Q: The target is a bacterial lipocalin-like domain-containing protein: MQAMPHDTPPILGSWTHSFEEDEGELLVYRPTQAFTFPPARRARETLVFGADGELLEKMPGPDDRPRGIPGRWAALGMNRFSLEGGQTVPSSRVIEVVEHTPDLLKIRKANTA

The starting binder is an antibody Fv: VH: QVQLQESGPGLVKPSETLSLTCTVSGFSIKDNNWHWVRQAPGKGLEWLGVILLDGDIYYNTPFTSRLTISVDTSKNQFSLKLSSVTAADTAVYYCARASLIIITHWGQGTLVTVSS VL: EIVLTQSPDFQSVTPKEKVTITCRASQSVGTFLHWYQQKPDQSPKLLIKHATTLQSGIPSRFSGSGSGTDFTLTINSLEAEDAATYYCQQSLSIPYTFGQGTKLEIK

The predicted pose of the binder on its target:
Amino acid sequence: MQAMPHDTPPILGSWTHSFEEDEGELLVYRPTQAFTFPPARRARETLVFGADGELLEKMPGPDDRPRGIPGRWAALGMNRFSLEGGQTVPSSRVIEVVEHTPDLLKIRKANTA
Amino acid sequence: QVQLQESGPGLVKPSETLSLTCTVSGFSIKDNNWHWVRQAPGKGLEWLGVILLDGDIYYNTPFTSRLTISVDTSKNQFSLKLSSVTAADTAVYYCARASLIIITHWGQGTLVTVSS
Amino acid sequence: EIVLTQSPDFQSVTPKEKVTITCRASQSVGTFLHWYQQKPDQSPKLLIKHATTLQSGIPSRFSGSGSGTDFTLTINSLEAEDAATYYCQQSLSIPYTFGQGTKLEIK
């Protein structure tokens, strides 16, 4: 394992929605490459959290191809993170990390729409 | 102590395939995003494509049919192949590392000349 | 494709002067605009990320501002080693694109 130059936020990496494992309001994500996702008709969202506040949201497009939409994230403290889209007037939301392991990211959305 | 080093032939004939390898030290190839960027003599920088840490690949539109980016994790290397080259493909080719979106480390660059 | 247009293309400057370079995007890129320095015969080096954030190890005389379509790189009190070509680059939309470059030379 390579050493990181600074503190590593717990959410870093590529996380794909495992909606079969959702628990009410809790959304369950699994590592994109390491986890075997069951076949499903519902498309899966992938969130890629990079260093320095980088975010890439991969969502199904109108043609069923995944689309990588860049964004930003910031730690707000107490396991909360802001996620912002890539537009000048970004759609922002807050997530709370309820559980995180190398193989699991479980989050709750903190803001009402 | 991050180093990226491009290697490959400096001269390629028209219609053949340009092939370059980037050898990486100081980062694990599988944990980062890897870009290719080129610069024609006296010209600006042109982004070619990226392979993400999760395996997804994105190419610049004019290169979609000719460009292949790949990774060899056992050698800590990633590679570029550009087929059917012409004189317009003569450039300095840079490999580059990004944490996700932002390129933070660049190789030294290698000049590839396409000439008969 | 998002086109980035820099101004000026070329500027001859005196040490200790304040230098301003602009970058205009053909459509909004939010804050996904970054600045690189490329000295003659060298690889590009990241200066400013996300429009305003100074990269670690970069002298504080460099600063960036702007969002949306209009961005500025400022060098306060130019040093001789700052003679280089400067590029803006957007990462909002694939393909990622660079500005055409602004070459600074020392008088």
């Amino acid at each position: 394992m390579q050493a990181m130059p600074h503190d590593t936020p717990p959410i870093l990496g590529s996380w794909t929605h495992s909606f079969e494992e959702d628990e009410g309001e809790l959304l369950v994500y699994r590592p994109t490459q390491a986890f075997t996702f069951p076949p499903a008709r519902r498309a899966r969202e992938t969130l890629v959290f990079g260093a320095d506040g980088e975010l890439l949201e991969k969502m199904p497009g109108p043609d069923d191809r995944p689309r990588g939409i860049p964004g930003r994230w910031a730690a707000l403290g107490m396991n909360r993170f802001s996620l912002e889209g890539g537009q000048t007037v970004p759609s922002s939301r807050v997530i709370e990390v309820v559980e995180h392991t190398p193989d699991l990211l479980k989050i709750r959305k903190a803001n009402t729409a | 102590q991050v180093q990226l080093q491009e290697s490959g032939p400096g001269l390629v004939k028209p219609s053949e395939t340009l092939s370059l390898t980037c050898t990486v030290s100081g980062f694990s190839i599988k944990d980062n995003n890897w870009h290719w960027v080129r610069q024609a003599p006296g010209k600006g920088l042109e982004w070619l494509g990226v392979i993400l840490l999760d395996g997804d690949i994105y190419y610049n539109t004019p290169f979609t049919s000719r460009l292949t980016i790949s990774v060899d994790t056992s050698k800590n290397q990633f590679s570029l192949k550009l087929s059917s080259v012409t004189a317009a493909d003569t450039a300095v080719y840079y490999c580059a590392r990004a944490s996700l979106i932002i390129i933070t480390h660049w190789g030294q660059g290698t000049l590839v000349t396409v000439s008969s | 494709e998002i086109v980035l247009t820099q101004s000026p293309d070329f500027q001859s400057v005196t040490p200790k002067e304040k230098v301003t370079i602009t970058c205009r995007a053909s459509q909004s890129v939010g804050t996904f605009l970054h600045w690189y320095q490329q000295k003659p015969d060298q690889s590009p080096k990241l200066l400013i990320k996300h429009a305003t954030t100074l990269q670690s190890g970069i002298p504080s005389r460099f600063s960036g501002s702007g969002s949306g379509t209009d961005f500025t790189l400022t060098i306060n009190s130019l040093e001789a080693e700052d003679a280089a070509t400067y590029y803006c680059q957007q990462s909002l939309s694939i393909p990622y694109t660079f500005g055409q470059g602004t070459k600074l030379e020392i008088k």

How does it sit on the target?

A: All structures and binding effects described here are computational predictions, not experimental measurements. Numbering runs sequentially along each chain, without an antibody scheme.

In CDR-H3, VH Leu100 lies against target Val48, Gly50, Glu54, Leu55 and Leu56. VH Ser99 hydrogen-bonds to target Glu54, as do the backbones of VH Leu100, Ile101 and Ile102. In CDR-H2, VH Asp54 and Asp56 form salt bridges with target Lys58. VL Phe32 covers target Pro70, Gly71 and Arg72, and VL Lys49 pairs with target Asp52.

Q: Each step starts from the working design, the best so far. Does VH L100K impair binding?

A: Yes, predicted binding is severely impaired. The leucine rests on a largely nonpolar patch of the target's strands, while the lysine variant cannot be placed reliably. The cost of burying a charge there is a likely cause. Leucine stays.

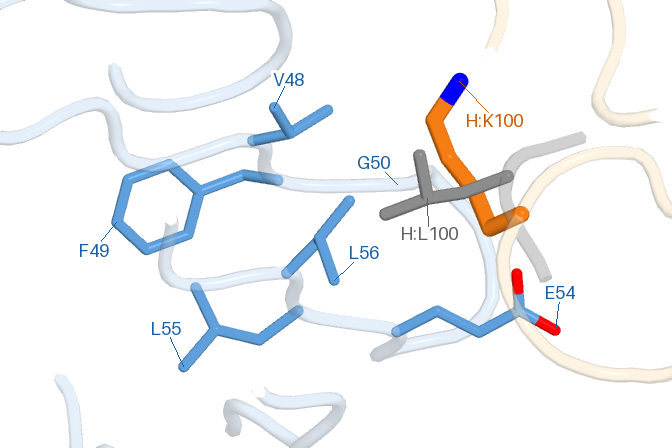
VH L100K, with the old side chain gray, the new one orange, and target residues including Val48, Glu54 and Leu56 blue. Each close-up shows one of several predicted models, with close polar atoms joined by dashes; a bond that most other predictions lack is treated as absent in the text.

Q: Does VH L53Y, in CDR-H2, sacrifice binding strength?

A: Yes, predicted strength drops, and the change is set aside. The leucine only grazes target Ser14 and Gln33. A tyrosine ring may be too large for the space, but with no dependable pose for the variant, that remains a guess.

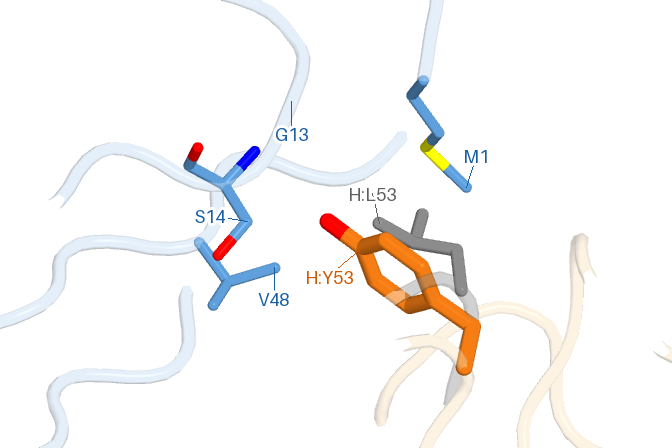
VH L53Y beside target Gly13, Ser14 and Val48.

Q: True or false: with VL F32W, the binder no longer binds as well as the working design.

A: False; it is predicted to bind far better. In CDR-L1, tryptophan covers the same target Pro70, Gly71 and Arg72 as phenylalanine, and VL His50 gains a hydrogen bond to that arginine. The broader ring probably makes fuller use of the surface offered by a proline and a glycine. VL Trp32 joins the working design.

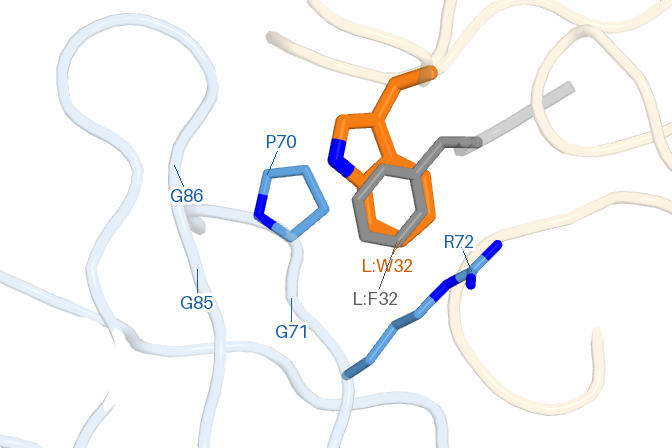
VL F32W with target Pro70, Gly71 and Arg72.

Q: For deciding which designs to keep, should the VH L100W variant bind worse than the working design?

A: Yes, it is expected to bind far worse, so it is dropped. The leucine's fit between target Val48 and Leu56 gives way to an uncertain placement. Since both lysine and tryptophan fare badly, the site seems to need a side chain that is nonpolar and moderate in size.

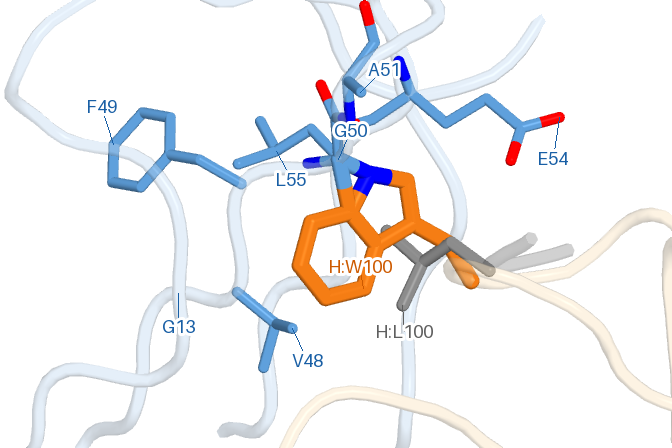
VH L100W among target Val48, Gly50, Glu54 and Leu55.

Q: Would you expect VL S28Y together with VL W32L to loosen the binder's hold?

A: Yes, the modelled hold loosens greatly. Beforehand, VL Ser28 just brushes target Gln87 and VL Trp32 spans target Pro70 to Arg72; afterwards, no trustworthy pose emerges. Losing the broad ring is a plausible cause, though the effects of these CDR-L1 changes cannot be separated. Neither is kept.

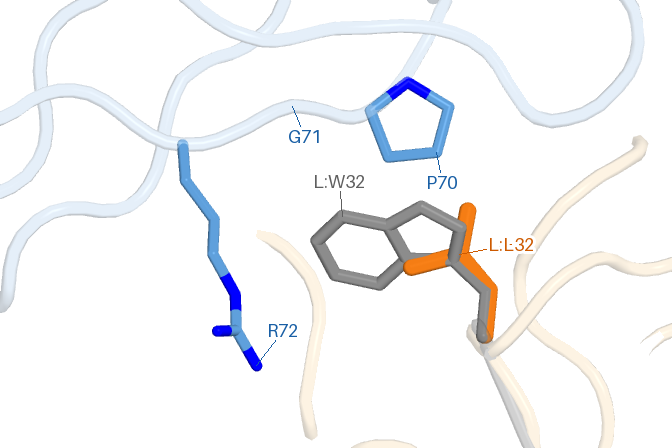
VL W32L, laid onto the earlier design's pose, with target Pro70, Gly71 and Arg72.

Q: Does VH L52E impair binding?

A: No, it improves predicted binding. This CDR-H2 leucine makes only glancing contact with target Leu56 and Lys58, whereas glutamate forms salt bridges with target Lys58 and Arg67. An acid appears to suit these basic neighbours. VL Ser91, Ile94 and Tyr96 also pick up contacts with target Arg67, although VH Asp54 loses a hydrogen bond to target Ser14 and VL Leu92 leaves target Gln87. VH Glu52 is carried forward.

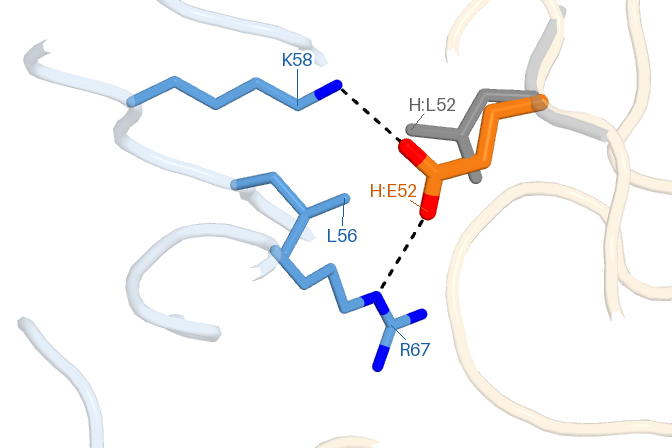
VH L52E with target Leu56, Lys58 and Arg67.

Q: Does combining VH I101V and VL Y96M sacrifice binding strength?

A: Yes, computed strength falls. VH Ile101 lies against target Glu54, Leu56 and Pro70, with a backbone hydrogen bond to that glutamate; the shorter valine keeps only the leucine contact. In CDR-L3, VL Tyr96 rests on target Arg67 and hydrogen-bonds to it, while methionine, lacking the hydroxyl, hardly reaches it. VH Ser99 also loses a hydrogen bond to target Asp52. Either change could be responsible, and both are discarded.

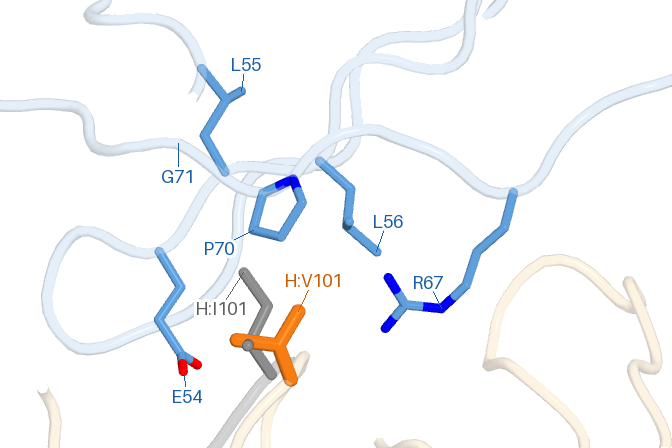
VH I101V near target Glu54, Leu56 and Pro70.

Q: True or false: with VH L53W and VL S91T, the binder falls short of the working design.

A: True, it is predicted to bind much less well. VH Leu53 sits against target Val48 in the working design, and tryptophan extends this to target Gly13 and Ser14. In CDR-L3, threonine loses the serine's backbone hydrogen bond to target Arg67 and merely skims target Pro70. VH Glu52 and Tyr58 also lose contacts with that arginine, and VH Leu100 leaves target Gly50. Added local contact may come at the expense of the wider fit, but neither change can be singled out, and neither stays.

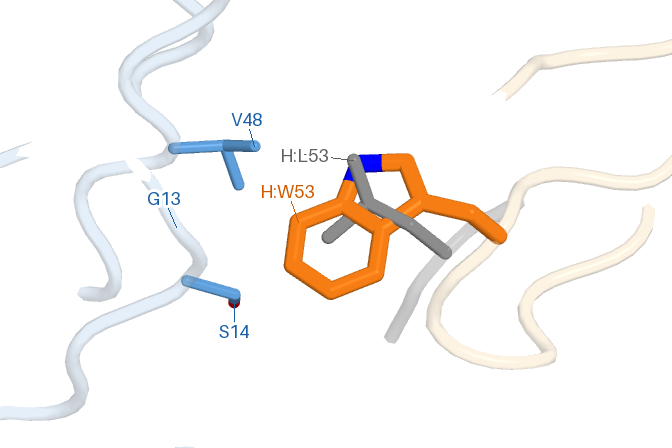
VH L53W with target Gly13, Ser14 and Val48.

Q: In choosing what to keep, should we expect weaker binding from VL L92Y?

A: No, predicted binding is about the same. This CDR-L3 leucine touches target Pro70. Tyrosine keeps that contact, reaches target Ile69 and adds a backbone hydrogen bond to target Arg67. However, that arginine loses its salt bridge with VH Glu52 and its packing with VL Tyr96, and VH Ser99 loses its bond to target Asp52. Gains and losses seem to cancel, and leucine remains.

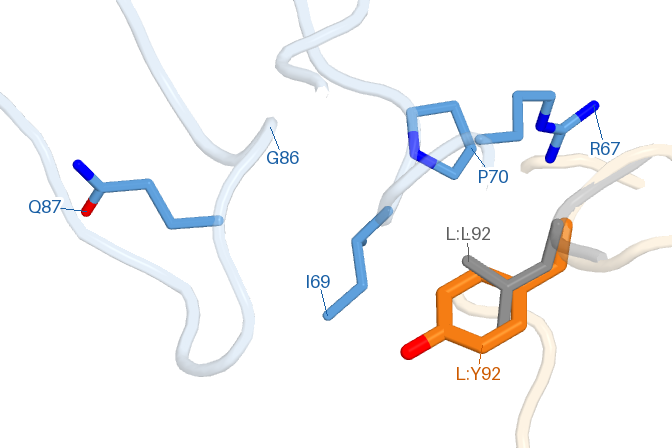
VL L92Y beside target Arg67, Ile69 and Pro70.

Q: Would you expect VH I101P to loosen the hold?

A: Yes, the computed hold is far looser. Proline still touches target Glu54 and Pro70, but gives up target Leu56 and the backbone bond to the glutamate. VH Leu100 and Ile102 lose their backbone bonds to it too, and VH Glu52 parts from target Arg67. Proline has no amide hydrogen to donate and restricts the backbone, so it probably distorts this stretch of CDR-H3. Isoleucine stays.

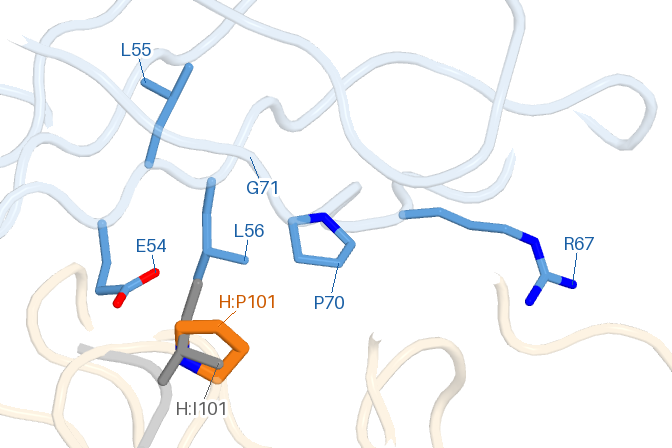
VH I101P with target Glu54, Leu56 and Pro70.

Q: Does VL L92I impair binding?

A: No; predicted binding is left intact. Leucine's packing on target Pro70 becomes faint contact along target Arg67 to Pro70. With leucine, tyrosine and isoleucine faring alike, the position looks tolerant of shape. The working design is unchanged.

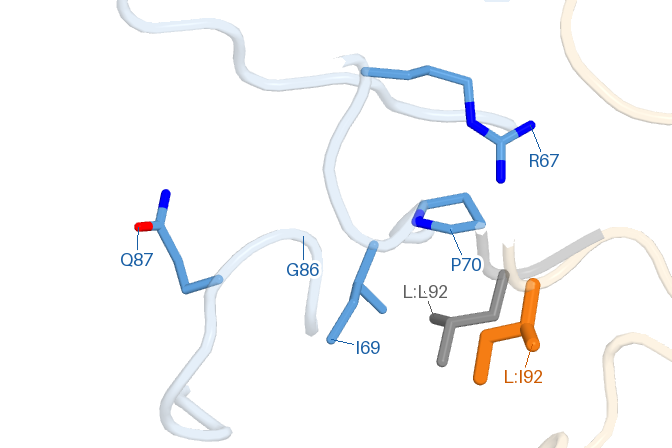
VL L92I near target Arg67, Ile69 and Pro70.

Q: Does VH Y58L sacrifice binding strength?

A: No, modelled strength is preserved. The CDR-H2 tyrosine leans on target Arg67, while leucine scarcely meets target Arg65 and Arg67. VL Ser91 and Tyr96 lose their contacts with the latter as well. The contacts do not explain why this costs so little. With no gain, tyrosine is retained.

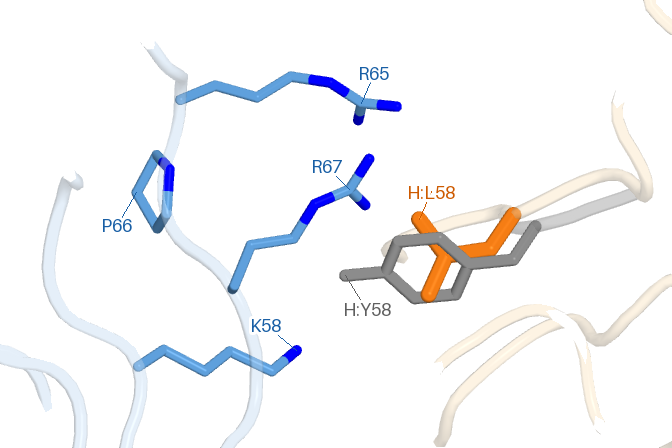
VH Y58L with target Arg65, Pro66 and Arg67.

Q: True or false: with VL W32F and VL Y96R, the binder no longer matches the working design.

A: True, it is expected to bind less well. VL Trp32 covers target Pro70 to Arg72 and here also hydrogen-bonds to the backbone of target Gly86; phenylalanine packs only against target Pro70 and Gly86. VL Arg96 makes no lasting contact where tyrosine engages target Arg67, and VH Glu52, Tyr58 and Ser99 lose contacts too. A smaller ring and repulsion between arginines could both contribute. The pair is rejected.

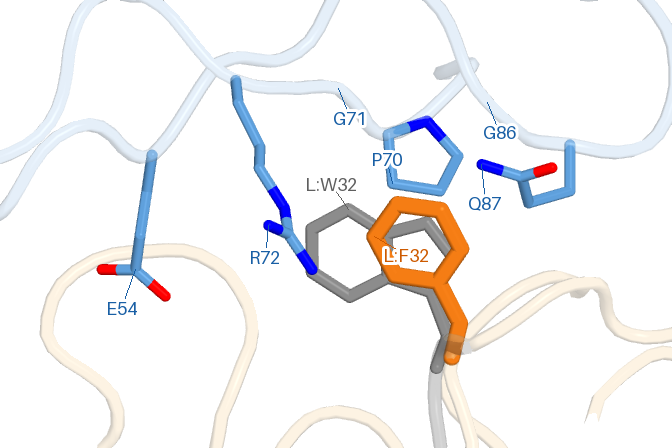
VL W32F among target Pro70, Gly71, Arg72 and Gly86.

Q: As a candidate to keep, should the variant with VH E52V and VL G30H bind worse than the working design?

A: Yes, far worse by prediction, so it is not kept. Valine loses the glutamate's salt bridges to target Lys58 and Arg67, and several other contacts with that arginine disappear, though VH Asp54 regains its bond to target Ser14. In CDR-L1, VL Gly30 brushes target Gln87, while histidine finds no stable partner. The lost charge is a reasonable suspect, but replacing a flexible glycine may also matter.

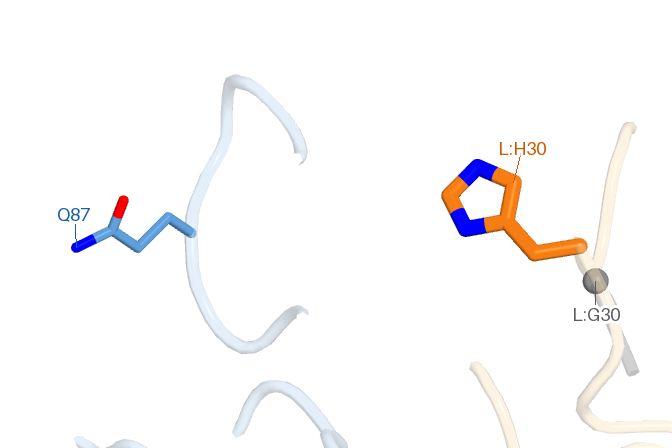
VL G30H near target Gln87.

Q: Would you expect VH E52Y on its own to loosen the hold?

A: Yes, the predicted hold loosens sharply. Tyrosine trades the salt bridges for packing against target Leu56. VH Asp54 again bonds to target Ser14, but VH Leu53, Tyr58 and Ser99 lose contacts with target Val48, Arg67 and Asp52, respectively. Glutamate outperforms both leucine and tyrosine, which suggests that charge matters more here than bulk. It stays in place.

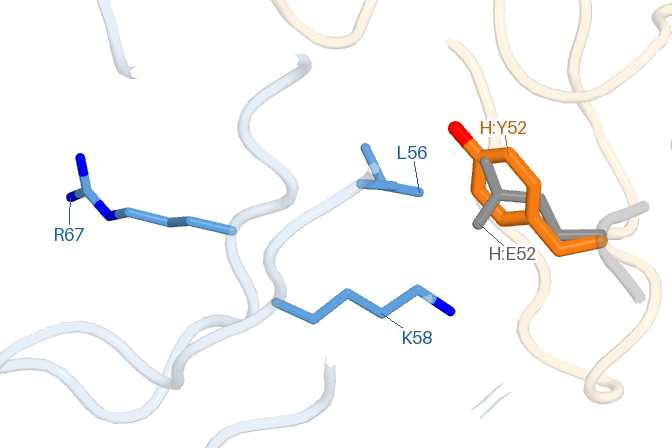
VH E52Y with target Leu56, Lys58 and Arg67.

Q: Does VH I29L impair binding?

A: No; computed binding is essentially unchanged. Neither residue makes consistent contact with the target from this CDR-H1 position, so a conservative swap presumably goes unfelt. The working design keeps isoleucine.

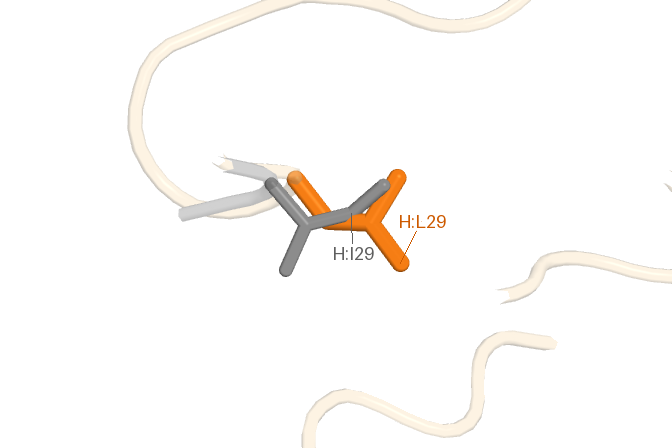
VH I29L, with no target residue close enough to be drawn.

Q: Does VH S99A combined with VH I102T sacrifice binding strength?

A: No, predicted strength improves. VH Ser99 hydrogen-bonds to target Asp52 and Glu54, whereas alanine simply rests against the aspartate. VH Thr102 keeps the isoleucine's backbone bond to target Glu54 and adds one from its hydroxyl. VL Trp32 and His50 now engage that glutamate too, and VH Tyr58 bonds to the backbone of target Pro66.

In exchange, VH Leu100 loses its backbone bond to target Glu54, and target Arg67 loses its salt bridge with VH Glu52 and its packing with VL Tyr96. Better pairing around the target glutamate may explain the gain, but neither change can take the credit alone. Both are carried forward.

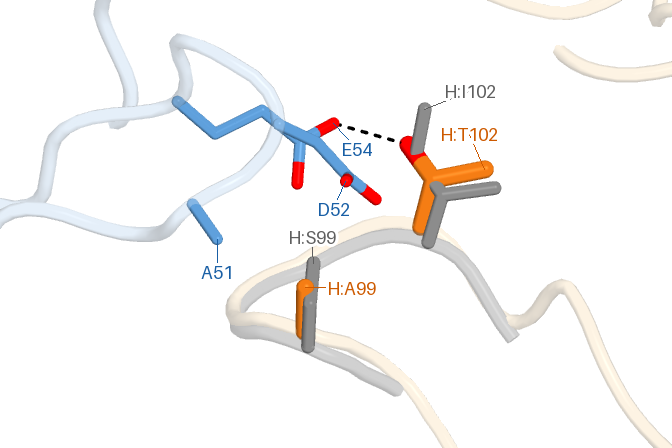
VH S99A and VH I102T with target Ala51, Asp52 and Glu54.

Q: Which design comes out best overall?

A: The one carrying VH L52E, S99A and I102T with VL F32W. It is predicted to bind far better than the start, and its interface is modelled with confidence.

Its sequence is: VH: QVQLQESGPGLVKPSETLSLTCTVSGFSIKDNNWHWVRQAPGKGLEWLGVIELDGDIYYNTPFTSRLTISVDTSKNQFSLKLSSVTAADTAVYYCARAALITITHWGQGTLVTVSS VL: EIVLTQSPDFQSVTPKEKVTITCRASQSVGTWLHWYQQKPDQSPKLLIKHATTLQSGIPSRFSGSGSGTDFTLTINSLEAEDAATYYCQQSLSIPYTFGQGTKLEIK

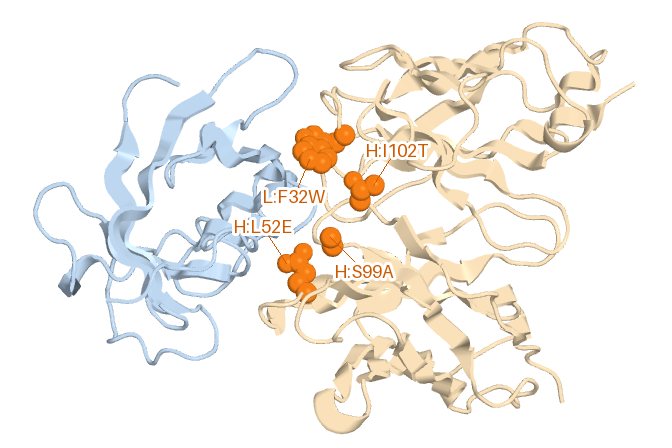
The whole final complex, with the target pale blue, the binder pale orange and the side chains that differ from the start as orange spheres.

Q: What does this target want from a binder?

A: The predictions favor a CDR-H3 that fits the target's strands and offers hydrogen bonds to target Glu54. That means a medium-sized nonpolar side chain, VH Leu100, against target Val48 to Leu56, next to VH Ile101 with its backbone amide available, flanked by VH Ala99 and Thr102 as a pair. They also favor a broad aromatic ring, VL Trp32, over target Pro70 to Arg72. An acidic CDR-H2, with VH Glu52, Asp54 and Asp56, complements target Lys58 and Arg65. Individual contacts with target Arg67 seem more dispensable, since several can go without a net penalty.

They argue against lysine or tryptophan in place of VH Leu100, proline in place of VH Ile101, uncharged replacements for VH Glu52 and smaller side chains than VL Trp32. Large aromatics in place of VH Leu53 and replacements for VL Tyr96 also look unfavorable, though much of that evidence comes from paired changes. VH Ile29, VH Tyr58 and VL Leu92 tolerate the substitutions tried, with no predicted gain in binding.